A leucine flanked by threonines, in a surface loop, is the landmark of this site on a RidA family protein from the Bacteroidota/Chlorobiota group. The binder is a nanobody, altered one swap at a time. Every structure and outcome described here comes from computation, with no binding measured.

The target sequence is MQRAAITDAKTIGPYSPAQQVGNFLFVSGQIGLNTLTGKLESQDIETETRQVLVNLMGILQSAGYDSSNVVSTNVYLKDINDFVKMNVVYAKYFQEGNYPTRATVQVAALPKDARIEISAIAYKSNKK

The starting nanobody is DVQLVESGGGLVQPGGSLRLSCAASGRSISFINVGWFRQAPGKAREFVVAISGLGDTEDAVSLEGRFTISRDNAKNTVYLQINSLRPEDTAVYYCASIVRTNGGPPEDEEVWDYWGQGTLVTVSS

Folding the sequences together gives this model.
Amino acid sequence: MQRAAITDAKTIGPYSPAQQVGNFLFVSGQIGLNTLTGKLESQDIETETRQVLVNLMGILQSAGYDSSNVVSTNVYLKDINDFVKMNVVYAKYFQEGNYPTRATVQVAALPKDARIEISAIAYKSNKK
Amino acid sequence: DVQLVESGGGLVQPGGSLRLSCAASGRSISFINVGWFRQAPGKAREFVVAISGLGDTEDAVSLEGRFTISRDNAKNTVYLQINSLRPEDTAVYYCASIVRTNGGPPEDEEVWDYWGQGTLVTVSS
Repeated sequence: MQRAAITDAKTIGPYSPAQQVGNFLFVSGQIGLNTLTGKLESQDIETETRQVLVNLMGILQSAGYDSSNVVSTNVYLKDINDFVKMNVVYAKYFQEGNYPTRATVQVAALPKDARIEISAIAYKSNKK
Repeated sequence: DVQLVESGGGLVQPGGSLRLSCAASGRSISFINVGWFRQAPGKAREFVVAISGLGDTEDAVSLEGRFTISRDNAKNTVYLQINSLRPEDTAVYYCASIVRTNGGPPEDEEVWDYWGQGTLVTVSS
């Protein structure tokens, strides 16, 4: 079984941005860091969710994957009351009728006092 | 990975305007940061302005708002509008991109992963 770290993305801790194992890509949880500044600058959940998903799509793209390849996500919210607003933004990054599986939970805290973190698993068949 | 091709440089008169283009290929500009640097003769290359995949911008503090960045996602192209041109704006202008999710300060050219060839802007007097 072959394993490769995705080296295009820079991290701030002891983890890979993503690991490719065969046809699977395992993407580390993304928080809404502004990639120009490296800071968490979003003022509300909608803007922060958008930043998280853009960061996630950037990692997918760097590994040759896209949002249609995402089969599963986990969403971690600081405040579960943000669920509806988060969903409105989240839905724009995936195709209706082909959403990934998902779990959404409230957590006690997230790194850098973030409002949301999303991790993902993607799959792409080599036979196409 | 990302290929960047600048165009639009040339000779202009002081007080004029110019629009530079940076055509990107290999990745969607909707998911990366793109920016402009410039290098005047005999000087270090300096940061001008950048735009994120979401359209957020960061400008160099010293440029007084004369430089405006924009993008066209359909053409995968980023633009630099330069207004009120001055002789000190004479430089080679470089398009660059950051694909990292934990970007450092945009003024630090070491954080930029991919670079175009540059386009020369000359402001005569």

Numbering runs sequentially along each chain and follows no antibody scheme. At the start, the leucine, target Leu36, lies against the nanobody's Asn33, Ala50, Ser52 and Glu58. Binder Phe31 and Leu54 rest on a target helix that includes Arg50 to Ser62, while CDR3 reaches the target loop from Asp8 to Ile12. Each step is compared with the running best, initially this design.

The first step, Glu110Gly in CDR3, leaves predicted binding about the same. Neither residue holds a steady contact with the target. Elsewhere in the loop, binder Arg100 and Thr101 gain contacts while Asn102 and Tyr114 lose some, with no evident net effect. The swap is not kept.

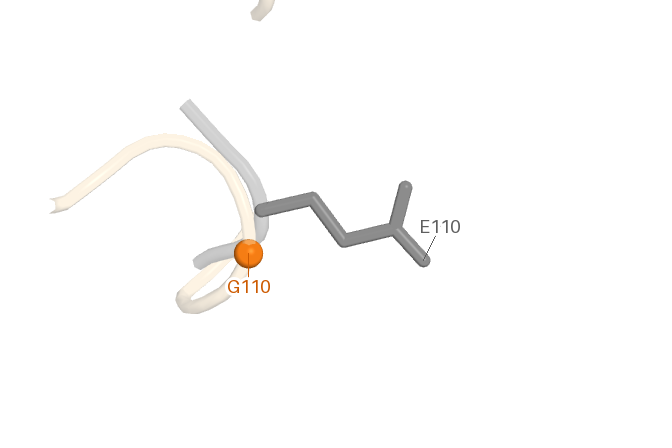
Glu110Gly, with the old side chain gray and the new one orange; target residues, blue in close-ups, are too distant to be drawn here. These views use one predicted model apiece and draw its polar contacts as dashes; the text counts only contacts that most of the models share.

Trp112Tyr, also in CDR3, is computed to be roughly neutral. The tryptophan only grazes target Leu36, so little seems to be lost when the smaller tyrosine finds no lasting partner. Binder Pro106 now meets Leu36, other contacts come and go, and the starting design remains the running best.

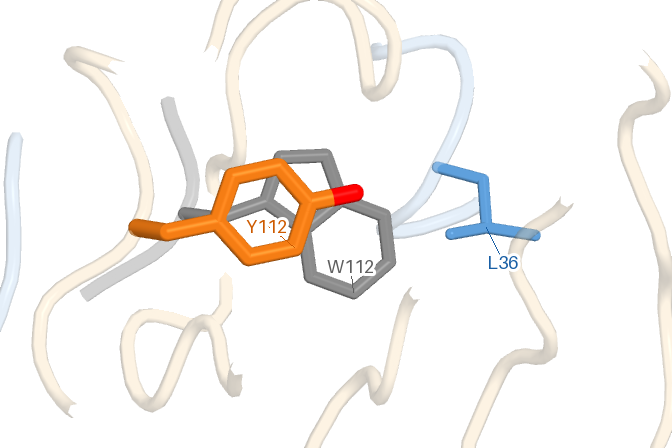
Trp112Tyr beside target Leu36.

Ser30Arg in CDR1 is predicted to improve binding. Serine brushes target Val54, and the longer arginine also reaches the edge of target Tyr93. Arginine can pair well with an aromatic ring, but so faint a touch does not establish the cause, especially as some contacts elsewhere disappear. Arg30 is carried forward.

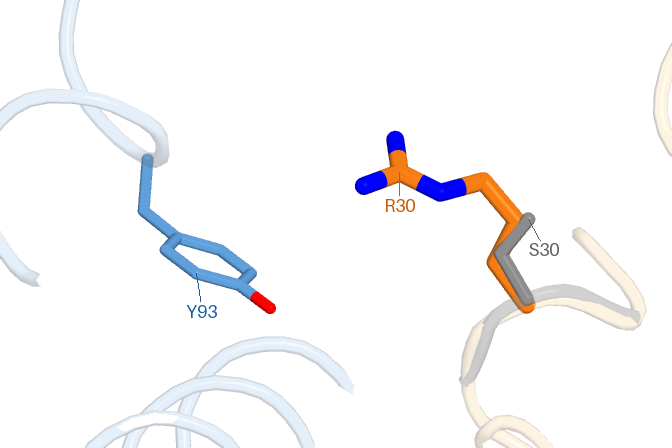
Ser30Arg beside target Tyr93.

Next door, Phe31Tyr makes little difference to predicted binding. In this comparison both rings lie on Val54, Met57 and Gly58 of the target helix. This nonpolar patch apparently accommodates the added hydroxyl without profiting from it, and Phe31 stays.

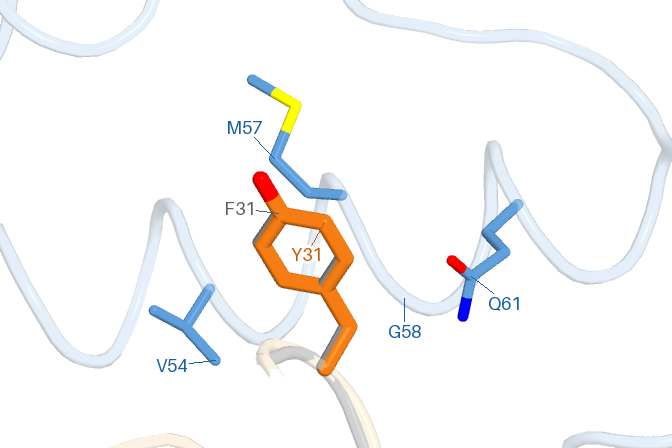
Phe31Tyr with target Val54, Met57, Gly58 and Gln61.

Glu58Arg in CDR2 gives a far better predicted binder. The glutamate sits against target Leu36, whereas arginine only skims Leu36 and Thr37. The new contacts arise in CDR3: binder Val99 settles on target Ala9, and binder Arg100 hydrogen-bonds to target Gln30 and leans on Thr35. The charge reversal may therefore act indirectly, by changing how the nanobody sits. This design becomes the running best.

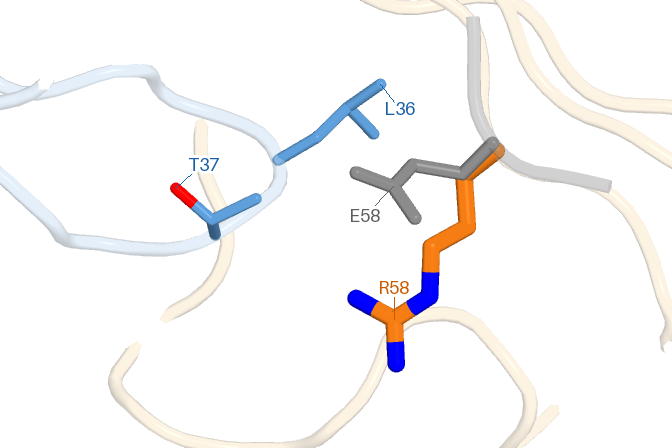
Glu58Arg with target Leu36 and Thr37.

Ile51Phe, again in CDR2, is expected to hurt greatly. Both residues have only marginal contact with target Leu36, yet the contacts just gained by binder Val99 and Arg100 vanish. This position usually faces into a nanobody's fold, so a bulky ring may distort the binding surface from beneath. Ile51 is retained.

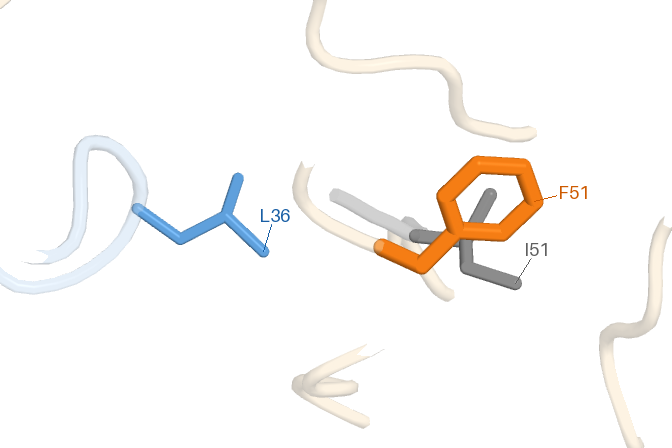
Ile51Phe near target Leu36.

Arg100Val in CDR3 is computed to be unfavorable. Arginine lies along target Ala9 and Thr35 and hydrogen-bonds to Gln30. Valine, short and without a polar tip, keeps only a light touch on Thr35, and binder Ala50 also leaves target Leu36. The position appears to need reach and a hydrogen-bond donor, and the arginine stays.

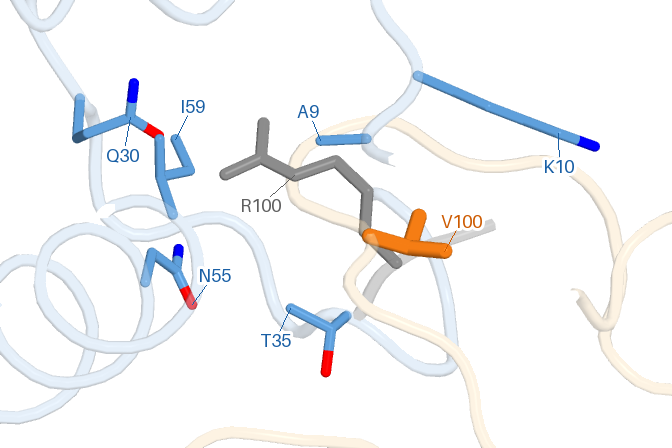
Arg100Val with target Ala9, Lys10, Gln30, Thr35, Asn55 and Ile59.

With Phe31Thr, the nanobody is expected to be a much weaker binder. Phenylalanine covers target Val54, Met57 and Gln61, but the variant cannot be placed reliably on the target, so its contacts are unknown. A small polar side chain plausibly cannot replace that broad nonpolar surface. The swap is dropped.

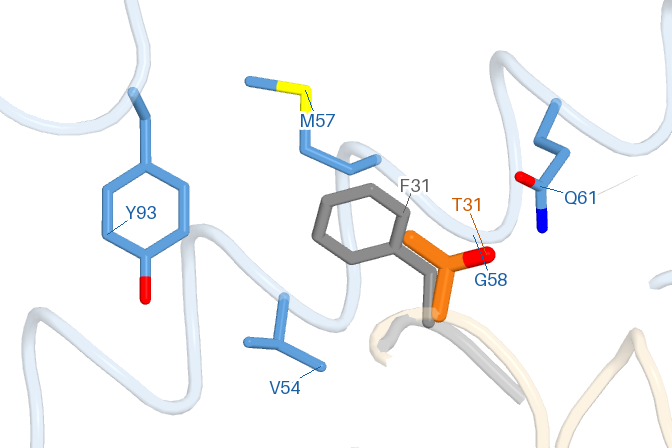
Phe31Thr, laid onto the earlier design's pose, with target Val54, Met57, Gly58, Gln61 and Tyr93.

Gly104Arg in CDR3 is expected to help. Glycine has no stable contact, and arginine merely grazes target Leu36. Nearby, however, binder Thr101 gains hydrogen bonds to the backbone of target Thr35 and Leu36, and binder Asn102 trades packing on target Lys10 for a bond to its backbone. Replacing a flexible glycine may steady the loop in a shape that permits these bonds. Arg104 joins the running best.

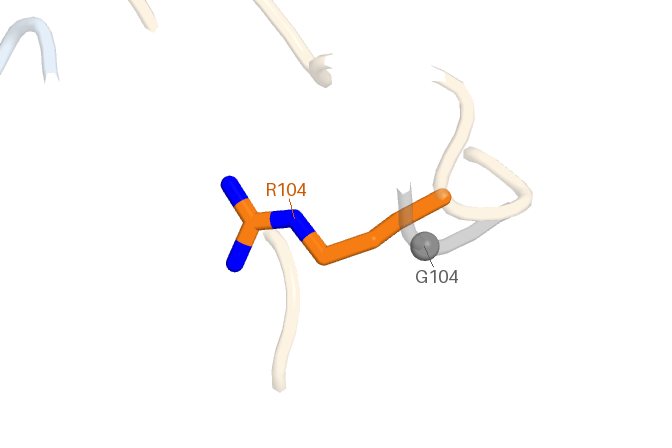
Gly104Arg, with no target residue near enough to be drawn.

Arg30Pro yields a poorer predicted binder. Proline keeps the faint contact with target Val54 but no longer reaches Tyr93, which serine also fails to do. That shortfall, or proline's constraint on the CDR1 backbone, could be responsible; the contacts are too slight to decide. Arg30 remains.

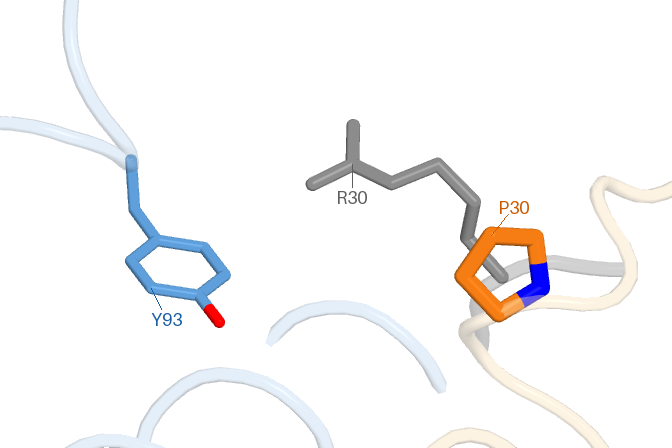
Arg30Pro beside target Tyr93.

Thr101Asn in CDR3 is predicted to impair binding. Asparagine preserves the backbone-to-backbone bond with target Thr35, and it still packs on Leu36 and bonds to that residue's backbone. What goes is the side-chain hydrogen bond to the Thr35 backbone, suggesting that threonine's compact hydroxyl fits this loop more closely than a longer amide. Thr101 is kept.

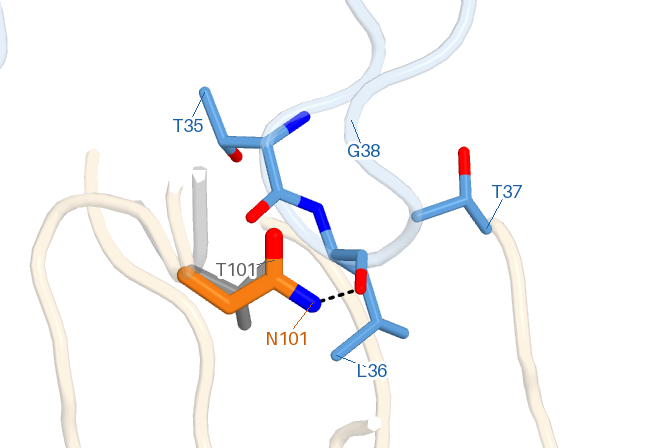
Thr101Asn with target Thr35, Leu36, Thr37 and Gly38.

Asn33Tyr in CDR1 is computed to be strongly unfavorable. Asparagine hydrogen-bonds to the side chain and backbone of target Thr35 while nestling against Thr35 and Leu36. With tyrosine, no trustworthy arrangement of the complex emerges. The ring is probably too large for this junction, and the running best is unchanged.

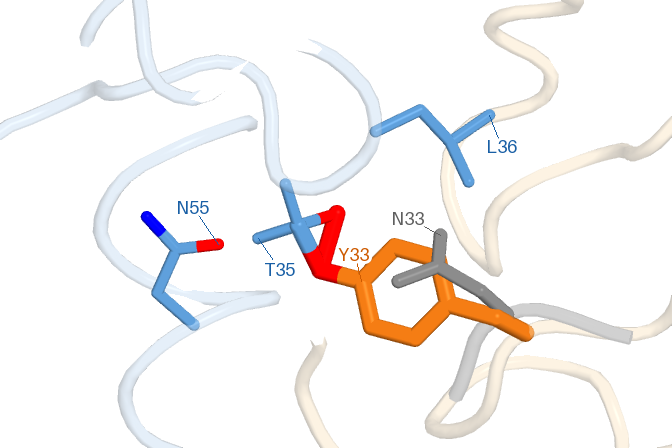
Asn33Tyr with target Thr35, Leu36 and Asn55.

Pro106Gly in CDR3 is expected to hurt. Proline lightly touches target Leu36, and glycine makes no persistent contact. Since the direct loss is small, the cost may lie in exchanging a rigid residue for a very flexible one. Pro106 stays.

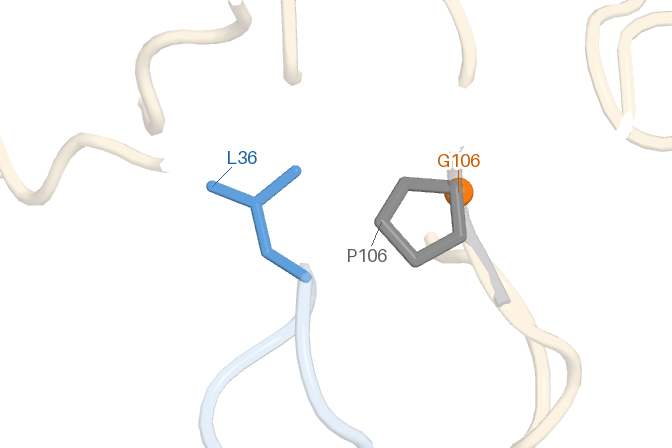
Pro106Gly near target Leu36.

Asn33Arg makes a far poorer predicted binder. Arginine still bonds to the backbone of target Thr35 and meets Leu36, but gives up the packing on Thr35 and the bond to its side chain. Binder Ala50 loses target Leu36, and the contacts of binder Val99 and Arg100 shift, as though the long side chain displaces its surroundings. The swap is discarded.

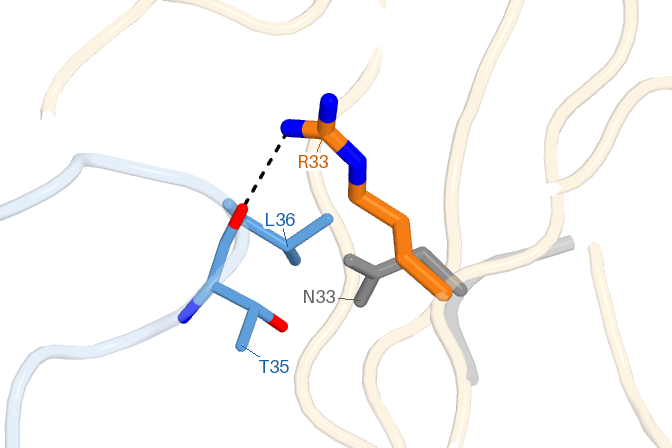
Asn33Arg with target Thr35 and Leu36.

Phe31Leu is predicted to impair binding severely. Leucine meets the same target residues, Val54, Met57 and Gln61, so its partners alone do not explain the result. Among other shifts, binder Thr101 loses its bond to the backbone of target Leu36. With tyrosine tolerated and threonine disfavored, the likely requirement is a flat aromatic ring rather than nonpolar character alone. Phe31 is retained.

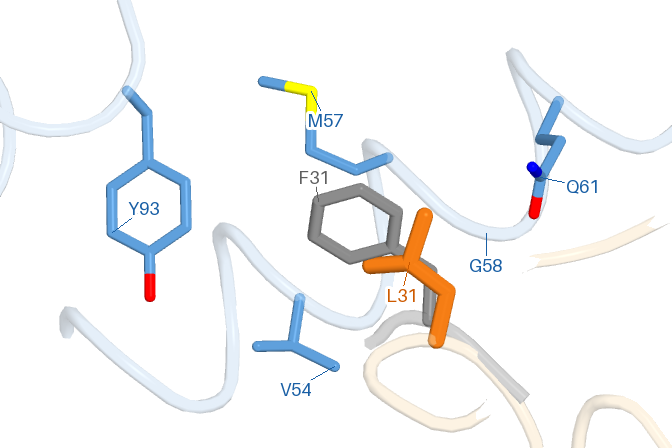
Phe31Leu with target Val54, Met57, Gly58, Gln61 and Tyr93.

Asn33Thr is expected neither to help nor to hurt appreciably. Threonine keeps a hydrogen bond to the side chain of target Thr35, though it loses the backbone bond and the packing on Thr35 and Leu36. Set beside tyrosine and arginine, this suggests that being small and able to bond with the Thr35 hydroxyl is enough. The running best keeps Asn33.

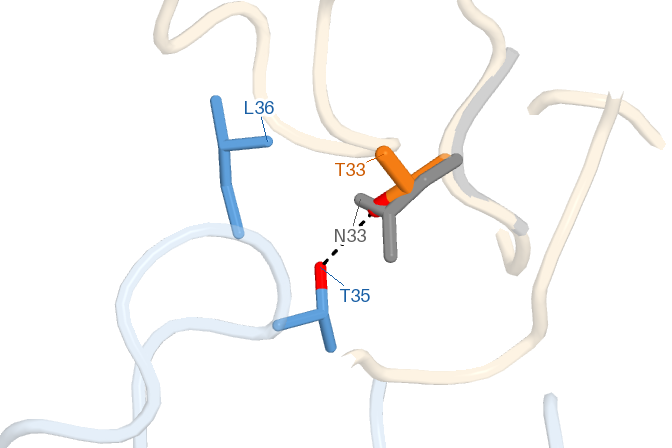
Asn33Thr with target Thr35 and Leu36.

Asp113Glu in CDR3 is computed to be highly unfavorable. Aspartate scarcely touches target Asp8, whereas glutamate, longer by a methylene, brings its negative charge close to that of Asp8. Repulsion is the likely reason that so conservative a swap costs so much, and it is not adopted.

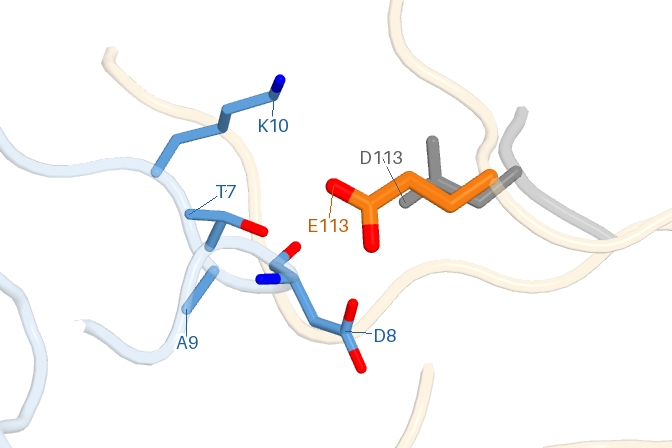
Asp113Glu with target Thr7, Asp8, Ala9 and Lys10.

The best design overall carries Ser30Arg, Glu58Arg and Gly104Arg. It is a far better predicted binder than the starting nanobody, and its interface is modelled with confidence.

Its sequence is DVQLVESGGGLVQPGGSLRLSCAASGRSIRFINVGWFRQAPGKAREFVVAISGLGDTRDAVSLEGRFTISRDNAKNTVYLQINSLRPEDTAVYYCASIVRTNGRPPEDEEVWDYWGQGTLVTVSS

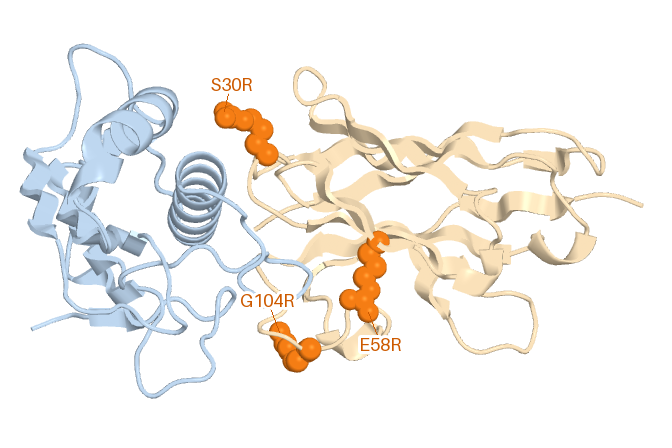
The whole final complex, with the target pale blue, the binder pale orange and the side chains that differ from the start as orange spheres.

The predictions favor a binder that covers the target helix while hydrogen-bonding to the neighboring loops. On the helix, target Val54, Met57 and Gln61 call for an aromatic ring at binder position 31, either phenylalanine or tyrosine. Target Thr35 and Leu36 favor a small polar residue at binder position 33, asparagine or threonine, and a threonine at 101. Binder Arg100 supplies the length and donors to reach target Gln30 and the backbone of Ala9 and Lys10. The salt bridge from binder Arg27 to target Asp8 and the packing of binder Leu54 on the helix appear in both the starting and final models, though no step tests them.

Around this core, the predictions prefer arginine at binder positions 30, 58 and 104. None of these touches the target more than lightly, so their benefit may be largely indirect. The predictions disfavor leucine or threonine at 31, bulky residues at 33, a ring in place of Ile51, proline at 30, glycine in place of Pro106, and a longer acidic side chain at 113, where it approaches target Asp8.